# Editing an antibody against a sulfur carrier subunit

A glutamate on a strand of the molybdopterin synthase sulfur carrier subunit from Simkania offers a binder both backbone hydrogen bonds and a negative charge. The binder here is an antibody Fv, numbered sequentially along each chain. All structures and outcomes are computed predictions, untested by experiment.

Target: MIKQIHIIYYALLRQERGVPEETVEFEKNTVRELFNMLKALHSFRLSESQIKVAVNSKVATWDTLLSEGDSVIFIPPVAGG

Starting design: VH: EVQLQQSGAELVKAGASVKLSCPASGLDIILHAMHWVKQRPEQGLEWIGRILVNMGSVKFDPKFQGKATITADTSSNTAYLQLSSLTSEDTAVYYCARREKGGFAYWGQGTTLTVSS VL: DIQMTQSSSSFSVSLGDRVTITCKATEDVKKYLAWYQQKPGSAPRLLISGASNLNTGVPSRFSGSGSGKDYTLSITSLQTEDVATYYCQQIKSSILTFGGGTKLEIK

Modelled complex:
């Protein structure tokens, strides 16, 4: 089943993608699979080990299963600190 | 703004093939599936299938297996529907459509295909 | 595959009527259901998604309800511009299917 997923980008990912948020359709299941697709399409430089993820405003893991209409946030590290 | 500007009407002989186009603007066909729908004169809507380019994935209603081929050209942001071995049953309006918000929110204006004997 | 049945192919209606159109699925579609309006010579227009969510720009006299296998589209106070054919569609399965349509005609 194709799922419509809302994506929110922060920091370097927002800069690399060029938009703060977007909606995509994809047919696999996990946050990791979603990110790998996006990384390939947009040539993101960061890896999953450098990024935290949230789904529907809750902290999530890379193995979290996605459903139709889910909102996914990718949170890369901030400089300094 | 999303726009689906379908190709113009076609008149084609039975037994031939035809390729209908759906250029899109305001969306990237790599990121969003494109669906095709058939409507025969005075009849209901039939979902033919869809292409999802980012996954290399095409899905058809079994009724259209062997009849329909769905492809896309990402450089022109255009989806295509090819119909083979045309018969009078293929005479119809063909729509391309895009899903958003849980339904087909965007539709092309339709391409009328007439198959002559 | 999930089949969608609209029990009436047409209704004769009067302006101002409350009209209810039904749609039944062969399997639970879990509210992954849309309703469309189509007028002759035009592409379908999305009215309702998610069984009950009114699409932008659709008049509030339209509403959708249902769950499981049984869904309805309601039109209160029917207007002249509501004379059209109405289709349901399930998007639960990887193979999408439409109902056969219900045409409204003025008496």
């Amino acid at each position: 089943m194709i799922k419509q997923i809302h994506i929110i980008y922060y920091a370097l990912l927002r800069q690399e993608r060029g938009v703060p948020e977007e909606t995509v359709e994809f047919e696999k299941n996990t946050v990791r699979e979603l990110f790998n697709m996006l990384k390939a399409l947009h040539s993101f430089r960061l890896s999953e080990s450098q990024i935290k993820v949230a789904v529907n405003s809750k902290v999530a893991t890379w193995d979290t299963l996605l459903s139709e209409g889910d909102s996914v946030i990718f949170i890369p590290p901030v400089a300094g600190g | 703004e999303v726009q689906l500007q379908q190709s113009g009407a076609e008149l084609v002989k039975a037994g031939a093939s035809v390729k209908l186009s759906c250029p899109a603007s305001g969306l990237d066909i790599i990121l969003h599936a494109m669906h095709w729908v058939k409507q025969r004169p005075e009849q209901g809507l039939e979902w033919i299938g869809r292409i999802l380019v980012n996954m290399g994935s095409v899905k058809f209603d079994p009724k259209f297996q062997g009849k329909a081929t769905i492809t896309a050209d990402t450089s022109s942001n255009t989806a295509y529907l090819q119909l083979s071995s045309l018969t009078s049953e293929d005479t119809a309006v063909y729509y391309c459509a895009r899903r958003e918000k849980g339904g087909f929110a965007y539709w092309g204006q339709g391409t009328t295909l007439t198959v002559s004997s | 595959d999930i089949q969608m049945t609209q029990s009436s192919s047409s209704f004769s209606v009067s302006l101002g009527d409350r009209v209810t159109i039904t749609c039944k699925a062969t399997e639970d579609v879990k509210k992954y259901l849309a309703w469309y309006q189509q007028k002759p010579g035009s592409a379908p227009r999305l009215l309702i998604s998610g069984a009950s969510n009114l699409n932008t720009g659709v008049p509030s006299r339209f509403s959708g309800s249902g769950s499981g296998k049984d869904y309805t589209l309601s039109i209160t106070s029917l207007q002249t511009e509501d004379v059209a054919t109405y289709y349901c569609q399930q998007i639960k399965s990887s193979i999408l299917t439409f109902g056969g349509g219900t045409k409204l005609e003025i008496k």

That glutamate is target E25. Heavy-chain L31 and A33 hydrogen-bond to it through their backbones, and heavy-chain R99 forms a salt bridge with it. Nearby, heavy-chain R50 pairs with target E27, and heavy-chain I30 rests on target L41. Each round edits the baseline, the best design so far.

## Round 1

Heavy-chain G102→L replaces a glycine with no steady target contact. Modeling suggests that the binder gains affinity, and the edit enters the baseline.

The leucine packs against target E68, while heavy-chain R99 gains packing and a backbone hydrogen bond at target Q4. The added side chain probably fills space and steadies the loop.

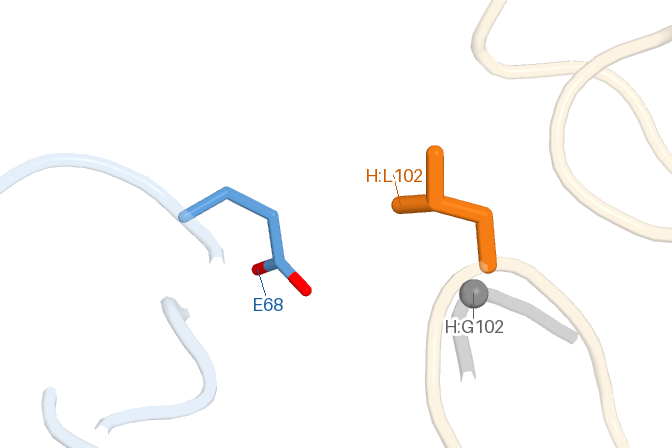
Heavy-chain G102→L near target E68, with the old side chain gray, the new one orange and target residues blue. In every panel, a dashed line is a polar contact in that particular model; the text goes by what most predictions agree on, which may be fewer bonds.

## Round 2

Heavy-chain L102→P replaces the leucine lying against target E68. The short version: likely worse binding, so leucine stays.

Proline only grazes E68. Heavy-chain E100 gains a backbone hydrogen bond to target Q4, apparently too little to offset the lost packing or proline's backbone constraint.

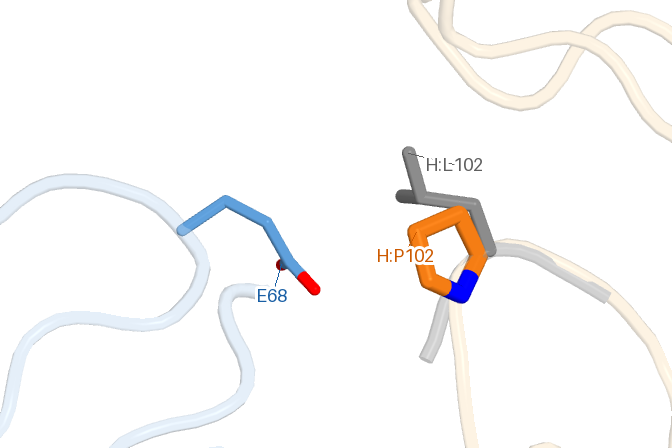
Heavy-chain L102→P near target E68.

## Round 3

The edits are heavy-chain L52→H, M55→D and E100→N. L52 packs against target I2 and E25, M55 lies along target F26, E27 and K28, and E100 brushes target Q4. Carrying these edits, the binder forms a predicted interaction far weaker than the baseline's, and none is kept.

No reliable pose emerges. Making two nonpolar contact residues polar may be costly, but the edits cannot be separated.

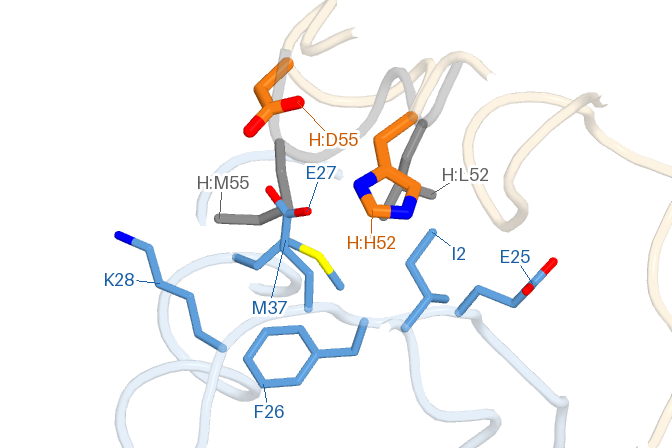
Heavy-chain L52→H and M55→D laid onto the earlier pose, near target I2, E25, F26, E27 and K28.

## Round 4

Heavy-chain L52→P, R99→Y and L102→F come together. L52 touches target I2 and E25, R99 engages target Q4, E25 and E68, and L102 also meets E68. Binding drops sharply, per the model, and the baseline stands.

The complex cannot be placed with confidence. Tyrosine cannot form salt bridges, although proline's rigidity or phenylalanine's bulk could also matter.

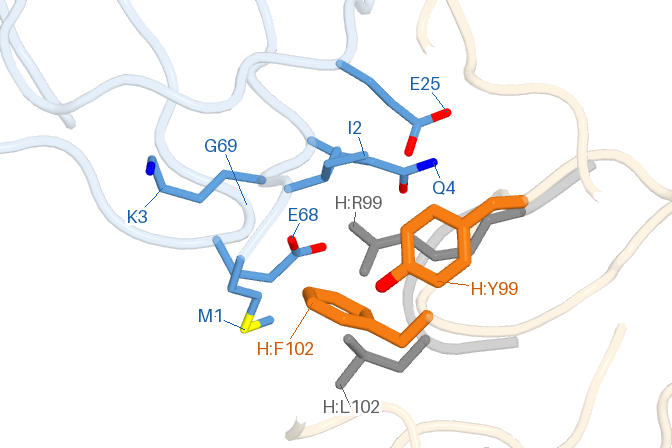
Heavy-chain R99→Y and L102→F laid onto the earlier pose, near target I2, Q4, E25 and E68.

## Round 5

Heavy-chain K101→I alters a residue whose backbone hydrogen-bonds to target Q4. With isoleucine installed, the design is expected to be an inferior binder, and lysine remains.

The hydrogen bond survives, so the contacts do not explain the loss. A side chain branched near the backbone may suit this loop poorly.

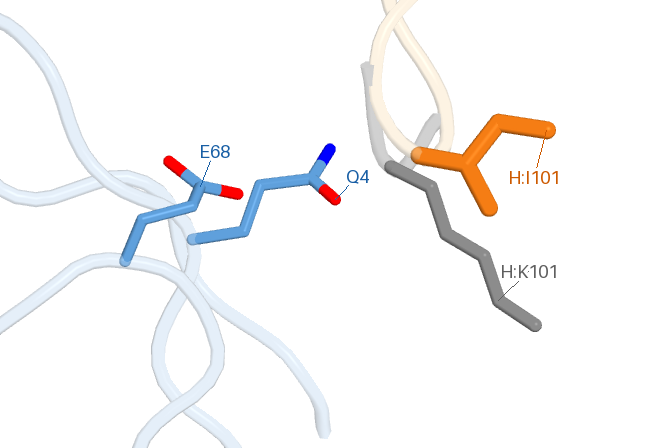
Heavy-chain K101→I near target Q4 and E68.

## Round 6

Heavy-chain N54→S and K101→G accompany light-chain N55→Q. N54 hydrogen-bonds to the target's E25 backbone and packs on its M37, K101 bonds to target Q4, and N55 has no steady contact. The new sequence is predicted to bind more tightly and becomes the baseline.

S54 retains only the M37 contact, G101 keeps its bond, and Q55 stays clear. Heavy-chain L31 gains target L41, while heavy-chain R99 loses its E25 salt bridge. Smaller residues may let the loops settle, but no single edit can be credited.

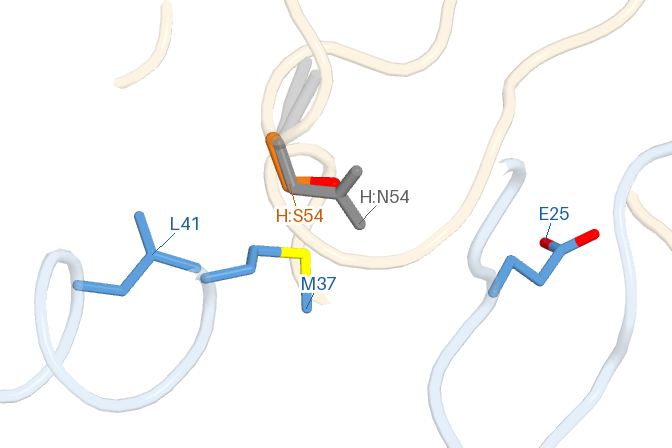
Heavy-chain N54→S near target E25, M37 and L41.

## Round 7

Heavy-chain L52→F and E100→P join light-chain Y32→T. L52 packs against target I2 and E25, E100 skims target Q4, and Y32 rests on target M1 and E68. Modeling suggests a large loss of affinity, and the edits are dropped.

No dependable pose is found. Crowding by phenylalanine, stiffening by proline and loss of the tyrosine ring are all plausible causes.

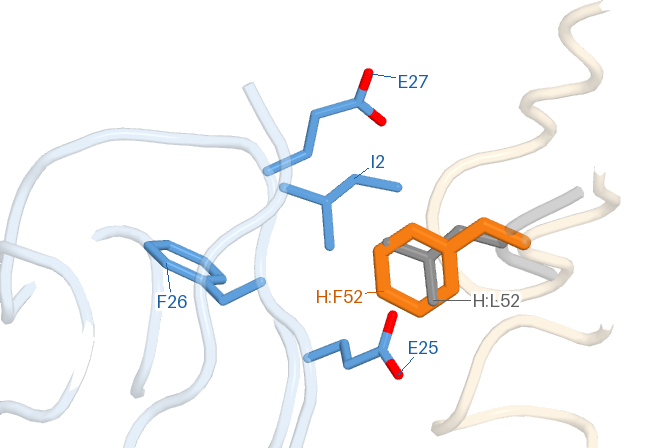
Heavy-chain L52→F near target I2, E25, F26 and E27.

## Round 8

The edits are heavy-chain H32→F, M55→D and E100→K. H32 hydrogen-bonds to the target's T23 backbone, M55 covers target F26 through K28, and E100 grazes target Q4. In short, binding is likely better, and all three enter the baseline.

F32 packs against target T23 and E25, and heavy-chain R99 regains its E25 salt bridge. K100 still only grazes Q4. D55 sits near the like-charged target E27, while heavy-chain S57 loses its bond to E27 and heavy-chain L31 leaves target L41. Ring packing and the restored bridge may outweigh these costs. M55→D alone therefore seems unlikely to explain round 3.

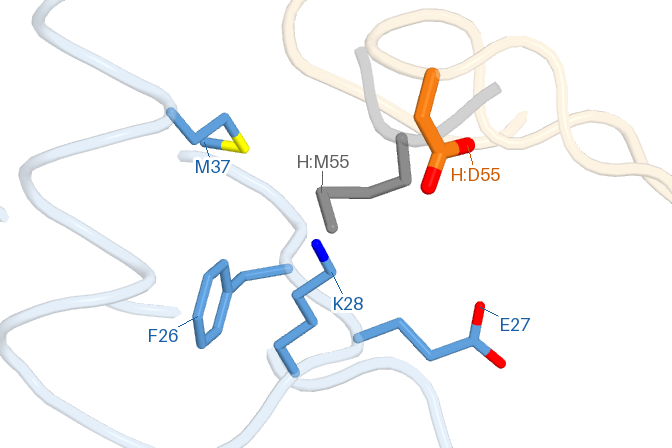
Heavy-chain M55→D near target F26, E27, K28 and M37.

## Round 9

Heavy-chain V58→T comes with light-chain Y32→F and I95→P. Only Y32 steadily touches the target, at M1. The variant's predicted interaction roughly matches that of the baseline, which is retained.

F32 still packs on M1, and the other positions remain out of contact, consistent with an unchanged interface.

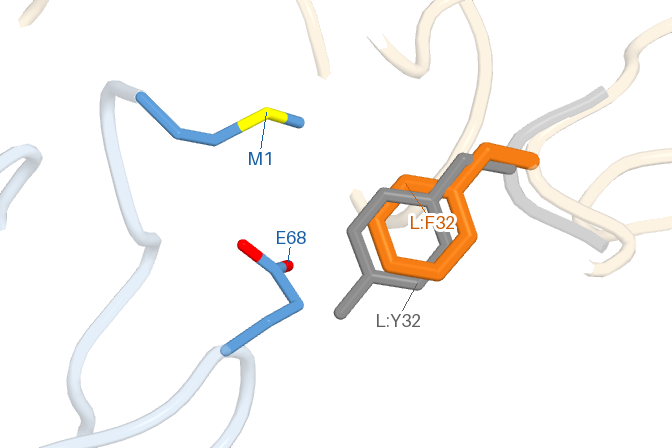
Light-chain Y32→F near target M1 and E68.

## Round 10

The edits are heavy-chain R50→W, R99→T and K100→Q. R50 packs on target I2 and pairs with target E27. R99 bonds to target I2 and Q4 and pairs with target E25 and E68, while K100 brushes Q4. Modeled binding falls steeply, and the baseline stands.

No credible pose remains. Removing three positive charges opposite an acidic surface is a likely cause.

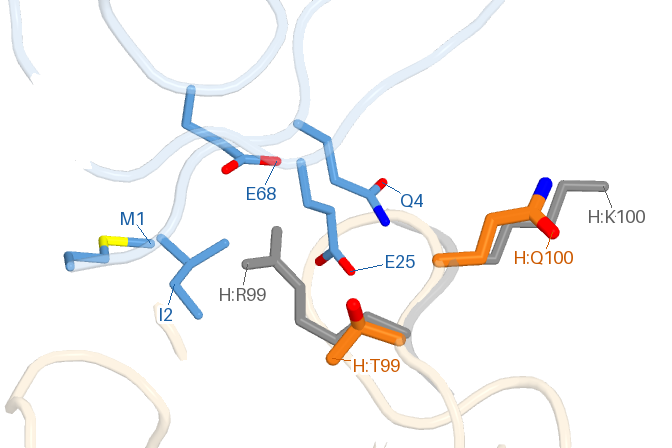
Heavy-chain R99→T and K100→Q laid onto the earlier pose, near target I2, Q4, E25 and E68.

## Round 11

Heavy-chain L31→I and F32→V accompany light-chain I91→L. L31 packs on target V24 and pairs backbones with target E25, F32 covers target T23 and E25, and I91 skims target M1. With these installed, the binder is expected to be inferior, so none is adopted.

I31 and L91 preserve their predecessors' contacts, but V32 loses T23 and scarcely reaches E25. The missing ring is the likeliest cause.

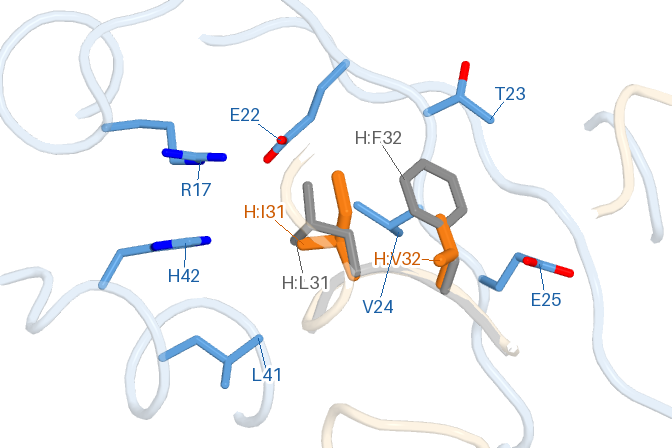
Heavy-chain L31→I and F32→V near target T23, V24 and E25.

## Round 12

Heavy-chain L31→R and R99→K join light-chain K92→V. L31 contacts target V24 and E25, R99 spans target I2, Q4, E25 and E68, and K92 grazes target M1. This sequence is predicted to bind far more loosely and is set aside.

R31 keeps leucine's contacts and adds a salt bridge to target E22 and a hydrogen bond to target T23, but approaches the positive target R17. V92 still grazes M1. K99 keeps the salt bridges yet loses I2 and Q4, while heavy-chain F32 and L52 lose T23 and I2, respectively. Charge alone may be insufficient at position 99, though repulsion from R17 could contribute.

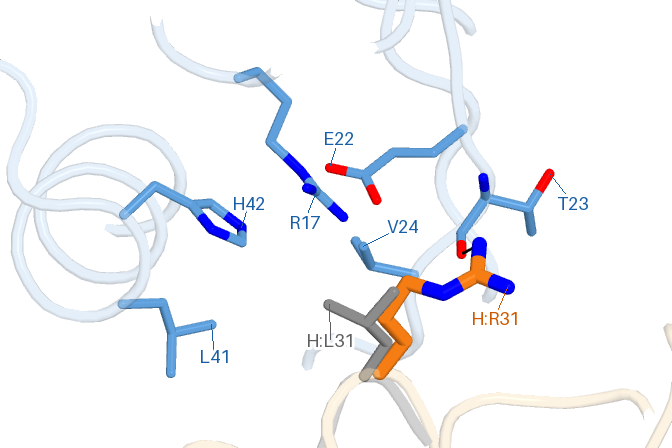
Heavy-chain L31→R near target R17, E22, T23 and V24.

## Round 13

Light-chain Y32→F, alone this time, changes the ring resting on target M1. Modeling suggests that affinity is about unchanged, and the baseline keeps tyrosine.

Phenylalanine packs on M1 too, so the hydroxyl appears dispensable.

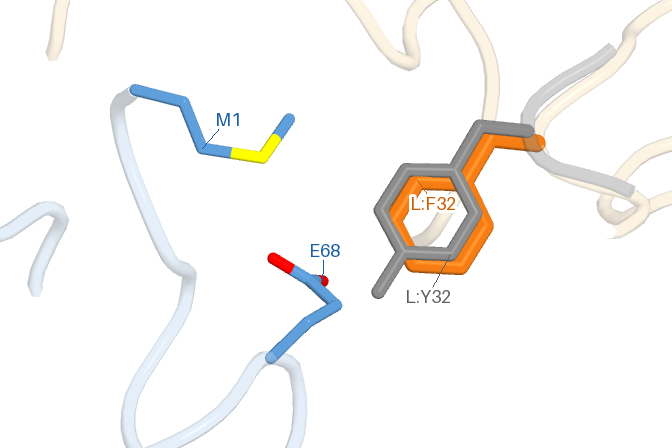
Light-chain Y32→F near target M1 and E68.

## Round 14

Heavy-chain R99→I comes with light-chain Y32→F and I91→L. R99 engages target I2, Q4, E25 and E68, Y32 packs on target M1, and I91 brushes it. The short version: likely much worse binding, and nothing carries forward.

The light-chain contacts persist, but I99 retains only the backbone bond to Q4, and heavy-chain L52 loses I2. Since Y32→F is neutral alone, suspicion falls mainly on the lost arginine.

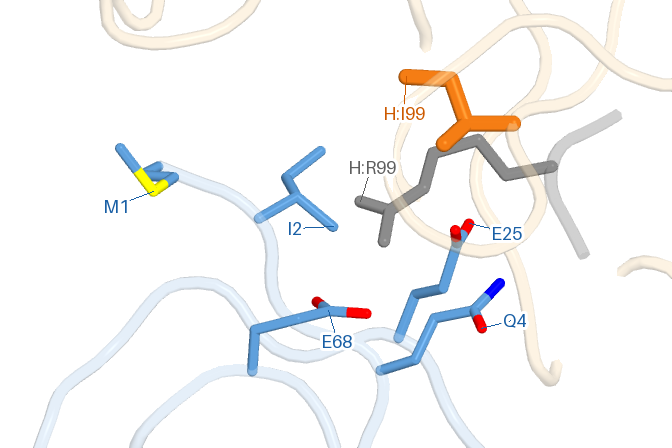
Heavy-chain R99→I near target I2, Q4, E25 and E68.

## Round 15

Heavy-chain R99→L alone replaces the residue linking target I2, Q4, E25 and E68. The predicted interaction is far weaker than the baseline's, so arginine stays.

No trustworthy pose results, and here the loss traces to one edit. Leucine lacks the reach, charge and side-chain hydrogen-bond donors that probably let arginine tie these residues together.

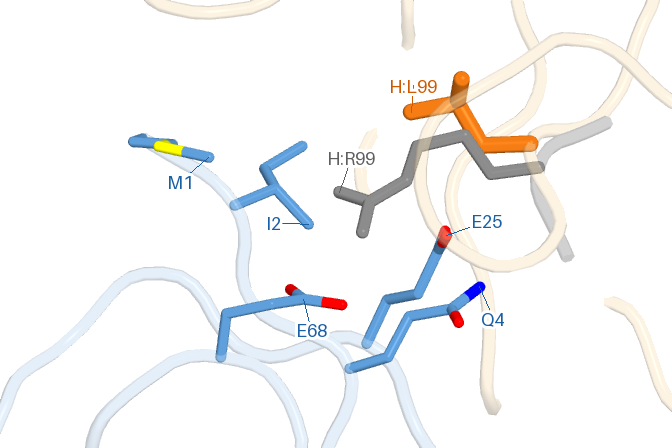
Heavy-chain R99→L near target I2, Q4, E25 and E68.

## Round 16

Heavy-chain R98→K alters a residue that just brushes target Q4. Binding holds about steady, per the model, and the baseline is unchanged.

Lysine keeps the charge and the marginal contact, which probably explains the tolerance.

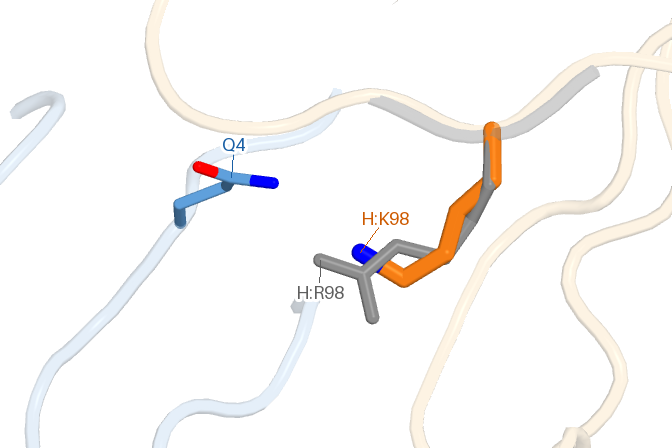
Heavy-chain R98→K near target Q4.

## What the target wants

The best design is the round 8 baseline, with a confidently modeled interface and far better predicted binding than the start. It carries heavy-chain H32→F, N54→S, M55→D, E100→K, K101→G and G102→L, plus light-chain N55→Q.

Final design: VH: EVQLQQSGAELVKAGASVKLSCPASGLDIILFAMHWVKQRPEQGLEWIGRILVSDGSVKFDPKFQGKATITADTSSNTAYLQLSSLTSEDTAVYYCARRKGLGFAYWGQGTTLTVSS VL: DIQMTQSSSSFSVSLGDRVTITCKATEDVKKYLAWYQQKPGSAPRLLISGASNLQTGVPSRFSGSGSGKDYTLSITSLQTEDVATYYCQQIKSSILTFGGGTKLEIK

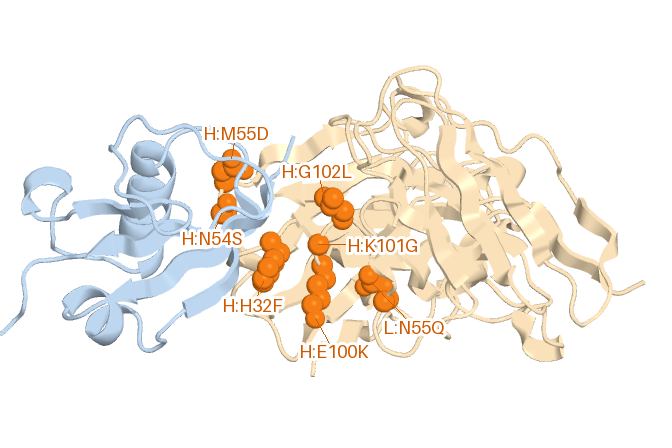
The final complex, with the target pale blue, the binder pale orange and side chains differing from the start as orange spheres.

Above all, the predictions favor arginine at heavy-chain 99, pairing with target E25 and E68 while bonding to I2 and Q4. Every variant replacing it fares far worse, even one with lysine. They also favor leucine at heavy-chain 102 against target E68, and the backbone bonds from heavy-chain 31 and 33 to E25 and from 101 to Q4. Either tyrosine or phenylalanine serves at light-chain 32 against target M1.

Grouped edits give less certain support for a ring at heavy-chain 32 over target T23 and E25, leucine at heavy-chain 52 against target I2, arginine at heavy-chain 50 opposite target E27, and glycine at heavy-chain 101.

The predictions disfavor stripping positive charge from opposite the target's glutamates, proline at heavy-chain 102, isoleucine at heavy-chain 101 and, more tentatively, arginine at heavy-chain 31 beside target R17.